# Editing a nanobody against a bacterial phage-related protein

Target, a phage-related protein from bacteria: MPRARRPLVWISRSKKVFDRFPDEVQVAMGRALVLVQEGAREIPSAKPLAQGILKGLGVVELIEDFDGDTYRTVYTAKIGSVVAILHAFKKKSTSGIATPQHEIRLIRDRYRAAVRLYSDKANRHRR

Starting nanobody, numbered sequentially along the chain: QVQLVESGGGVVQTGDSLMLSCTVSGHTVSRLSTGWFRQTPRKQREFVAAINLVLNVIIYGNSVKGRFTVSRDNAKNMVYLRMNSLKPEDTAVYFCAVDRGLVGFLQYPEDVDYWGQGTQVTVSS

The two are predicted to dock like this:
């Protein structure tokens, strides 16, 4: 069966930040996001993000290391029929492994915004 | 500053073909996500087609799939839309569109960084 390609939507400033990532990071993450849009079972560099208040929300992060820094793009495919990009950010190599609390709260807030914007479209499905 | 100039619009009959062109200046099309949207009066702009060679992706809107072809000429810095088997419902203003992101997913008007001025296509019965 041909795979349906789900629309990809950028929440808030996530696209502006992603577009500033190094070219190599953008290409690697872009290829992964195409696989997400197609419903692929395995997504390279993807890791569930279930830290704290994000537990159970189906939030996933793409992680790419480049030139001493770690780049992360956070998405969910569980809102309506879209892939929602909630956040993008760079972590310096000295920042440790865990996602800082301020990033976690921002991701949760944008998840809620995505629900308001896109779950109504899915729920308005007609017979 | 990126500038987009469409050409090739006009009045044609049902079943005809037409090719639209978009000249891009101020940036290199080989590094852009480029495509086409269209708009009828009192409706939002509808996605028609997009091409991004970095991702090896060409996408068509469901209503034009199989009839329209998007392409580009990197040497001339141009983007094309060949429209075959035109129908009255294809009547619209057609806009060339660019997303400057290296891997832009040009599917919604909100993702567009630069628009052309538009070219009218009218398909008569």
């Amino acid at each position: 069966m041909p795979r349906a390609r789900r629309p990809l939507v950028w929440i808030s400033r996530s696209k502006k930040v992603f577009d500033r990532f190094p070219d190599e990071v953008q290409v690697a993450m872009g290829r992964a996001l195409v696989l997400v849009q197609e419903g692929a079972r395995e997504i390279p560099s993807a890791k569930p993000l279930a830290q704290g208040i994000l537990k159970g929300l189906g939030v996933v992060e793409l992680i790419e290391d480049f030139d001493g820094d770690t780049y992360r793009t956070v998405y969910t495919a569980k809102i309506g029929s879209v892939v929602a990009i909630l956040h993008a950010f760079k972590k310096k190599s000295t920042s440790g492994i865990a996602t800082p609390q301020h990033e976690i709260r921002l991701i949760r807030d944008r998840y809620r915004a995505a629900v308001r914007l896109y779950s109504d479209k899915a729920n308005r499905h007609r017979r | 500053q990126v500038q987009l100039v469409e050409s090739g619009g006009g009045v044609v009959q049902t079943g005809d073909s037409l090719m639209l062109s978009c000249t891009v200046s101020g940036h290199t099309v080989s590094r852009l996500s480029t495509g086409w949207f269209r708009q009828t009066p009192r409706k939002q702009r509808e996605f028609v087609a997009a091409i991004n060679l970095v991702l090896n992706v060409i996408i068509y809107g469901n209503s034009v799939k199989g009839r329209f072809t998007v392409s580009r000429d990197n040497a001339k810095n141009m983007v094309y839309l060949r429209m075959n088997s035109l129908k009255p419902e294809d009547t619209a203003v057609y806009f060339c569109a660019v997303d400057r992101g290296l891997v832009g997913f040009l599917q919604y008007p909100e993702d567009v960084d630069y628009w052309g001025q538009g070219t009218q296509v009218t398909v008569s019965s």

All structures and outcomes below come from a structural model, so they are plausible predictions that no experiment has checked.

## Variant 1

With aspartate in place of Leu55, in the binder's CDR2, computed binding goes down sharply. The leucine rests against a target helix at Gly30 and Arg31, and the model cannot place the variant reliably. An acid might seem a good partner for that arginine, but glycine leaves a bare patch of helix that probably favors a nonpolar cover. The starting sequence remains the working design.

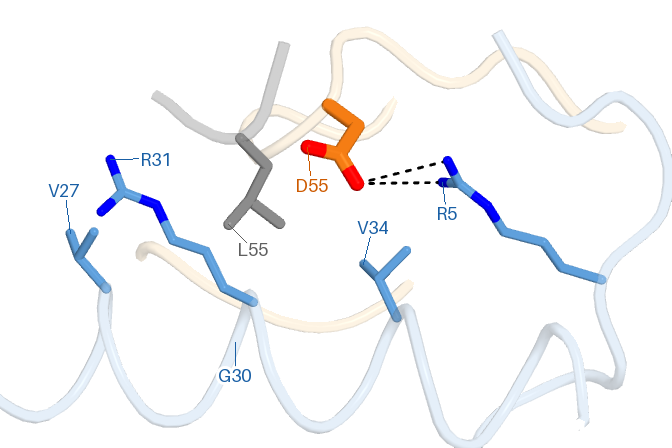
Aspartate in place of Leu55 near target Val27, Gly30 and Arg31, with the old side chain gray, the new one orange and the target's residues blue. These views use one predicted model apiece and draw its polar contacts as dashes; the text goes by what most predictions agree on, which may be fewer bonds.

## Variant 2

Valine in place of Leu102, in CDR3, gives a poorer predicted binder. The leucine lies across target Asp23, Gln26 and Val27, on the same helix. The variant's position on the target is uncertain, but valine is a carbon shorter and may not reach far enough across this surface. Leu102 stays.

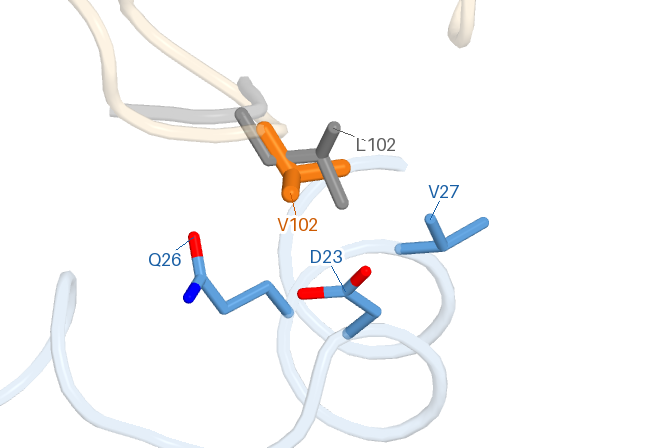
Valine in place of Leu102, with target Asp23, Gln26 and Val27.

## Variant 3

Histidine in place of the binder's Val103 comes out far behind in the prediction. The valine sits among target Phe18, Gln26 and Val27, a largely nonpolar spot. No dependable binding mode emerges for the variant, and a likely explanation is that the imidazole ring is too large and too polar for the space. The edit is dropped.

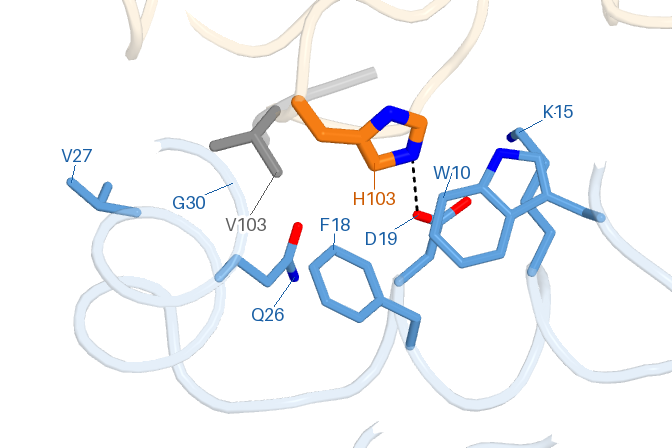
Histidine in place of Val103, with target Phe18, Gln26 and Val27 among the surrounding residues.

## Variant 4

With lysine in place of Val103, the variant is far inferior by the score. It gives up the valine's fit against target Phe18 and Val27, and the model settles on no clear complex. Partly burying a charge is costly, and target Lys15 is nearby. Together with the histidine result, this suggests that the site prefers a compact hydrophobic residue. Val103 stays.

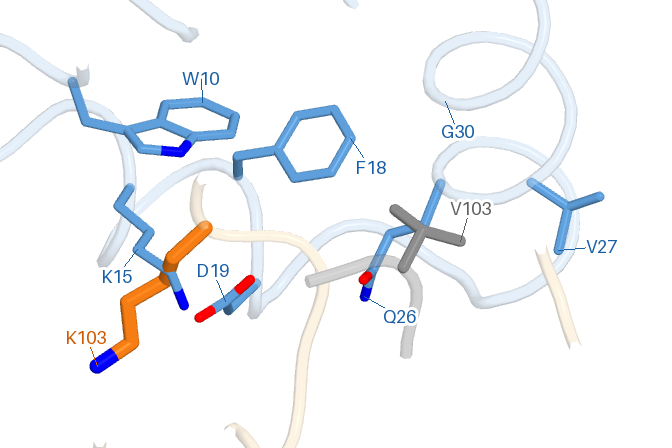
Lysine in place of Val103, laid onto the earlier design's pose, near target Lys15, Phe18, Gln26 and Val27.

## Variant 5

This variant has aspartate in place of Leu55, serine in place of Tyr108 and tyrosine in place of Asp111, and it is a much poorer predicted binder. In the working design, Leu55 covers target Gly30 and Arg31, Tyr108 leans on Pro7 and Val9, and Asp111 only grazes Trp10 and Lys15. The new contacts cannot be read with confidence. Aspartate at 55 already causes a large drop alone, so little can be learned about the two CDR3 edits. None is kept.

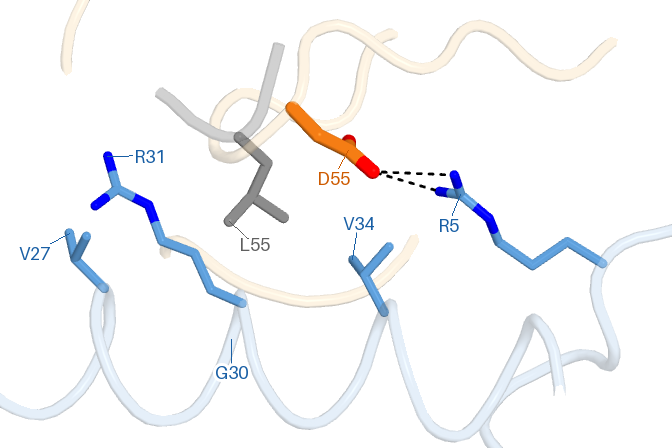
Aspartate in place of Leu55, with target Val27, Gly30, Arg31 and Val34.

## Variant 6

With glutamate in place of Val57, valine in place of Ile59 and glutamate in place of Asp99, computed binding goes down. Beforehand, the binder's Val57 touches target Val34, Ile59 is at the fringe of Arg5, and Asp99 forms a salt bridge with Lys15 while sitting close to the like-charged Asp19. The edits trade a nonpolar side chain for a charge, shorten a second and lengthen the bridging acid. With no trustworthy structure, the loss cannot be assigned to any one of them, and all are dropped.

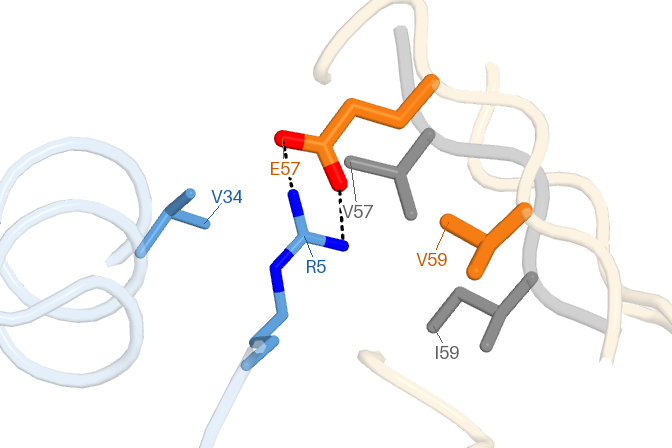
Glutamate in place of Val57 and valine in place of Ile59, with target Arg5 and Val34.

## Variant 7

Asparagine in place of Asp111, in CDR3, comes out far ahead in the prediction. The aspartate makes only glancing contact with target Trp10 and Lys15, whereas the asparagine hydrogen-bonds to the backbone of Leu8, in a target strand. The two side chains are nearly the same shape, but the amide can donate a hydrogen bond and a charged carboxylate cannot, which plausibly explains the gain.

The rest of CDR3 adjusts too. The binder's Gln107 gains a hydrogen bond to the backbone of target Arg5, and Tyr108 reaches Val82. Val103 shifts from target Val27 to Gly30, which Phe105 leaves. This variant becomes the working design.

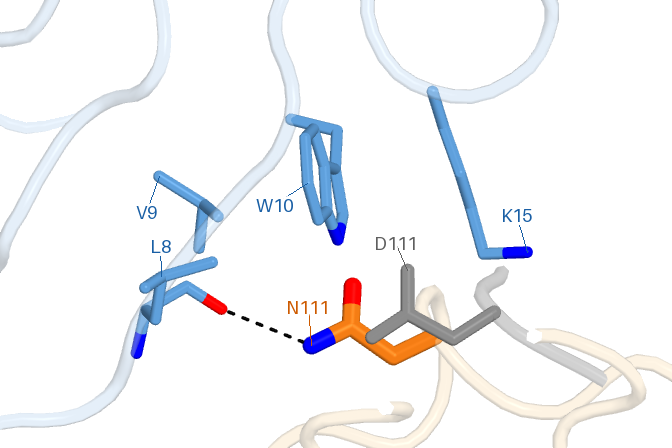
Asparagine in place of Asp111, with target Leu8, Val9, Trp10 and Lys15.

## Variant 8

Aspartate in place of the binder's Gly101 makes a much poorer predicted binder. The glycine lies just within reach of target Lys15 and Asp19, and the variant has no well-defined placement. The new acid could be repelled by Asp19, or CDR3 may need the flexibility and small size of glycine here. Gly101 stays.

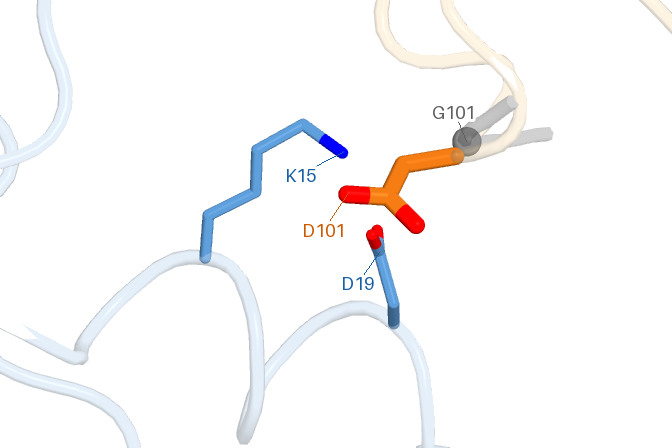
Aspartate in place of Gly101, laid onto the earlier design's pose, beside target Lys15 and Asp19.

## Variant 9

With phenylalanine in place of Leu55, lysine in place of Phe105 and threonine in place of Tyr108, computed binding goes down steeply. In the working design, Leu55 covers target Gly30 and Arg31, Phe105 nestles among Leu8, Trp10, Leu33 and Gln37, and Tyr108 spans Pro7, Val9, Val82 and Tyr118. The model finds no convincing arrangement for the variant. Putting a charge into the mostly hydrophobic site of Phe105 is a natural suspect, though that edit is not tested alone. The working design is unchanged.

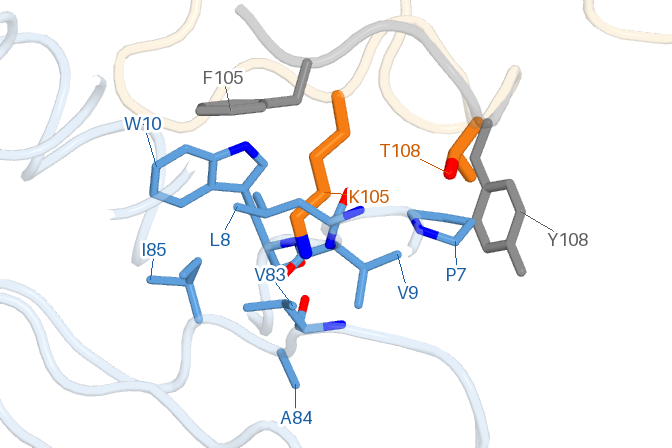
Lysine in place of Phe105 and threonine in place of Tyr108, laid onto the earlier design's pose, near target Pro7, Leu8, Val9 and Trp10.

## Variant 10

A variant with tyrosine in place of Ile59, isoleucine in place of Leu102 and valine in place of Glu110 is superior by the score. Tyr59 keeps the isoleucine's contact with target Arg5 and also reaches Gln37, to which it hydrogen-bonds. Ile102 lies against target Asp23 and Gln26, as the leucine does. Val110 gives up the glutamate's hydrogen bond to target Tyr118 and hardly meets that residue.

The longer reach of Tyr59 is the most visible gain, but the credit belongs to the set as a whole. All three edits enter the working design.

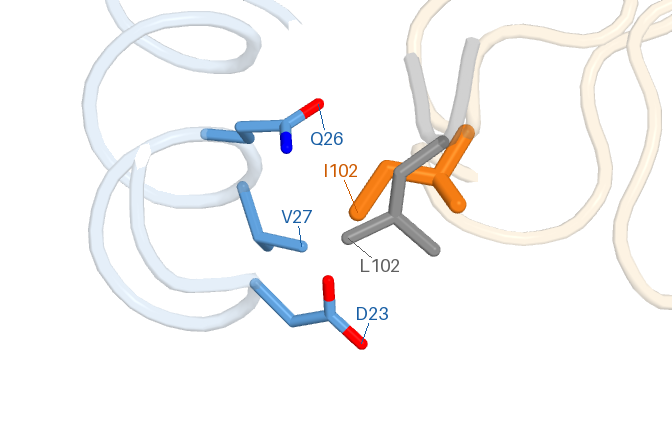
Isoleucine in place of Leu102, with target Asp23, Gln26 and Val27.

## Variant 11

Tryptophan in place of Tyr108 comes out behind in the prediction. The tyrosine now touches target Pro7, Val9, Val82, Tyr118 and Arg126, and hydrogen-bonds to that arginine. Tryptophan holds on to Pro7, Val9 and Val82 but loses Tyr118 and Arg126. Its wider ring system may fit this corner awkwardly, although the lost contacts need not be the cause. The edit is not kept.

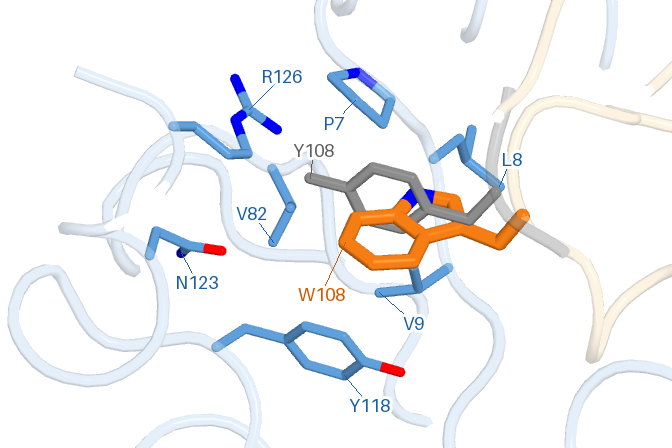
Tryptophan in place of Tyr108, with target Pro7, Val9, Val82, Tyr118 and Arg126.

## Variant 12

With glutamate in place of Val57, methionine in place of Tyr59 and isoleucine in place of Tyr108, computed binding holds about level. Glu57 exchanges the valine's contacts with target Arg5 and Val34 for a salt bridge to Arg5, at the price of lying near the like-charged Glu38. Met59 still touches Arg5 but loses Gln37, and the backbone of the binder's Ile58 no longer hydrogen-bonds to Arg5. Ile108 retains only target Pro7 and Val9.

Gains and losses may cancel here. The result does suggest that the wide reach of Tyr108 is dispensable, at least in this combination. The working design stays as it is.

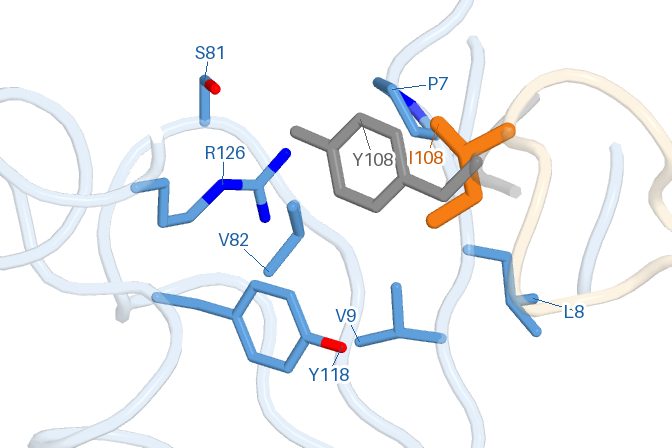
Isoleucine in place of Tyr108, with target Pro7, Val9, Val82, Tyr118 and Arg126.

## Variant 13

Glutamine in place of Tyr59, tyrosine in place of Gly101 and asparagine in place of Tyr108 together give a variant that is far inferior by the score. The edits remove the ring that meets target Arg5 and Gln37, add bulk beside Lys15 and Asp19, and put a small polar group by Pro7 and Val9. The predicted complex is too uncertain to separate these effects. Crowding at 101 would agree with the earlier aspartate result, but remains a guess. None of the edits is carried forward.

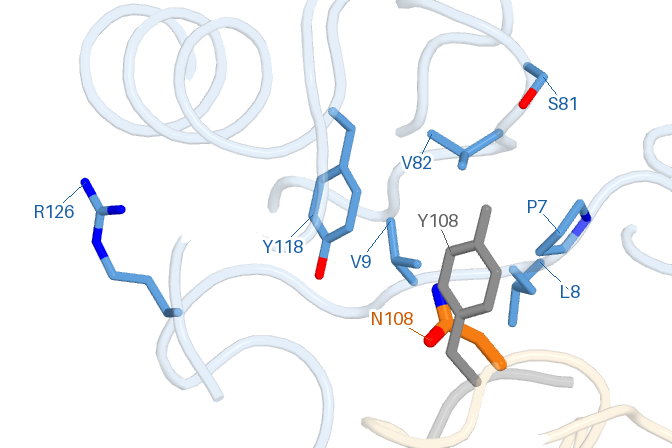
Asparagine in place of Tyr108, with target Pro7, Val9, Val82, Tyr118 and Arg126.

## Variant 14

With proline in place of Ile102, the design falls far behind in the prediction. The isoleucine touches target Asp23 and Gln26, while proline keeps only Gln26, and the neighboring binder residue Val103 loses target Phe18. Proline has a short reach and constrains the backbone, so it probably both uncovers the helix and distorts this part of CDR3. Ile102 stays.

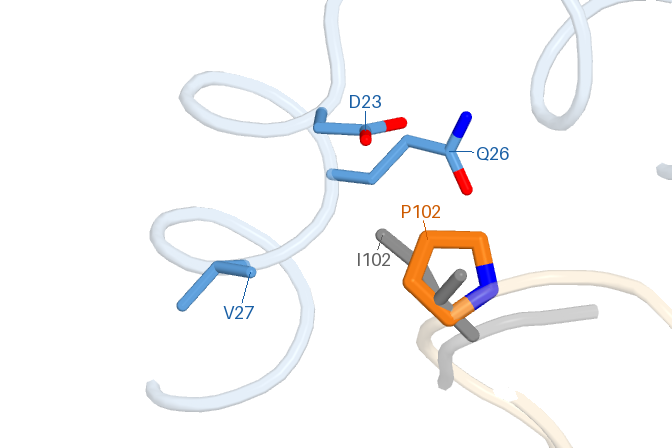
Proline in place of Ile102, with target Asp23, Gln26 and Val27.

## Variant 15

Leucine in place of Tyr108 yields a better predicted binder. Of the tyrosine's partners on the target, leucine keeps only Pro7, giving up Val9, Val82, Tyr118 and Arg126 along with the hydrogen bond. The contacts do not explain the improvement. A medium-sized aliphatic side chain may simply sit more comfortably than a ring, which would fit the drop with tryptophan and the tolerance of isoleucine in combination. Leu108 joins the working design.

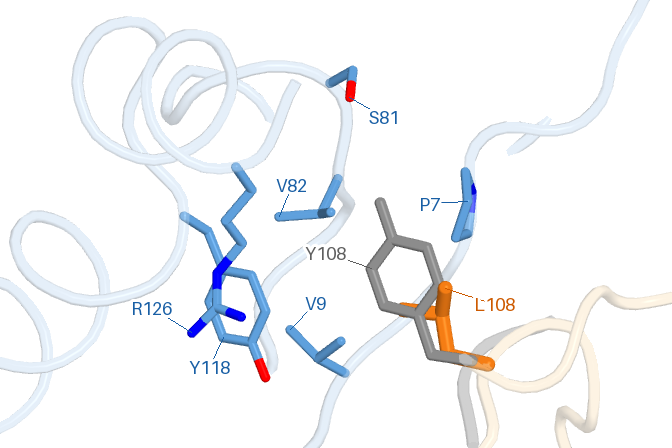
Leucine in place of Tyr108, with target Pro7, Val9, Val82, Tyr118 and Arg126.

## Variant 16

With tryptophan in place of Leu55, computed binding goes down. Tryptophan keeps the leucine's contacts with target Gly30 and Arg31 and adds Val27. Elsewhere, however, the binder's Val57 loses target Val34 and Val103 loses Phe18. The large ring seems to gain local contact by nudging other parts of the binder off the target. Leu55 stays.

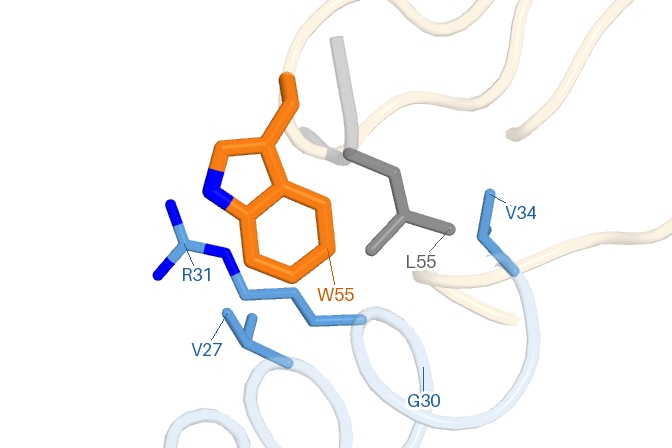
Tryptophan in place of Leu55, with target Val27, Gly30, Arg31 and Val34.

## The resulting design

The best design overall is variant 15, which carries Tyr59, Ile102, Leu108, Val110 and Asn111. It is a far better predicted binder than the starting nanobody, and its interface is modelled with confidence.

Final sequence: QVQLVESGGGVVQTGDSLMLSCTVSGHTVSRLSTGWFRQTPRKQREFVAAINLVLNVIYYGNSVKGRFTVSRDNAKNMVYLRMNSLKPEDTAVYFCAVDRGIVGFLQLPVNVDYWGQGTQVTVSS

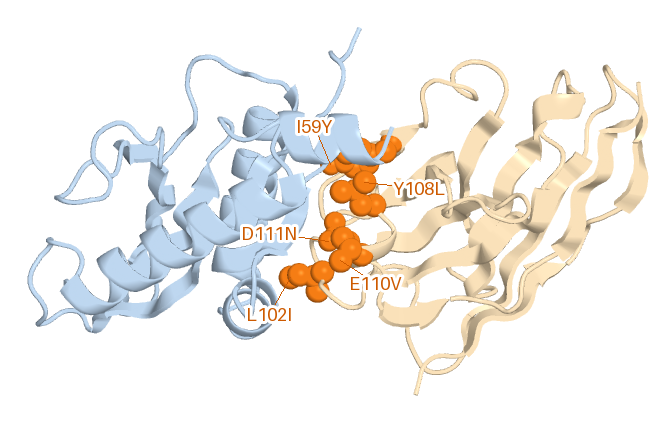
The whole final complex, with the target pale blue, the binder pale orange and the side chains that differ from the start as orange spheres.

## What this target wants from a binder

The predictions favor nonpolar side chains of moderate size along the target helix from Asp23 to Gln37. The binder's Val54 meets Val27, Leu55 covers Gly30 and Arg31, and Val57 meets Val34. Position 102 suits leucine or isoleucine against target Asp23 and Gln26, and 103 suits a compact valine against Phe18 and Gly30. The aromatic Phe105 fills the site between the target's strand and helix, at Leu8, Trp10, Leu33 and Gln37.

Polar contacts surround this core. The clearest single gain is a neutral amide at 111 that hydrogen-bonds to the backbone of target Leu8. The binder's Ile58 backbone, Tyr59 and Gln107 engage target Arg5, and the latter two also hydrogen-bond to Gln37. Salt bridges join binder Arg31 to target Asp23 and binder Asp99 to target Lys15, though neither is tested alone. At 108, leucine against target Pro7 is preferred to either tyrosine or tryptophan.

The predictions disfavor aspartate or tryptophan at 55, valine or proline at 102, histidine or lysine at 103, and replacing Gly101, at least with aspartate. On this surface, a side chain that touches more of the target is not necessarily the one the model prefers.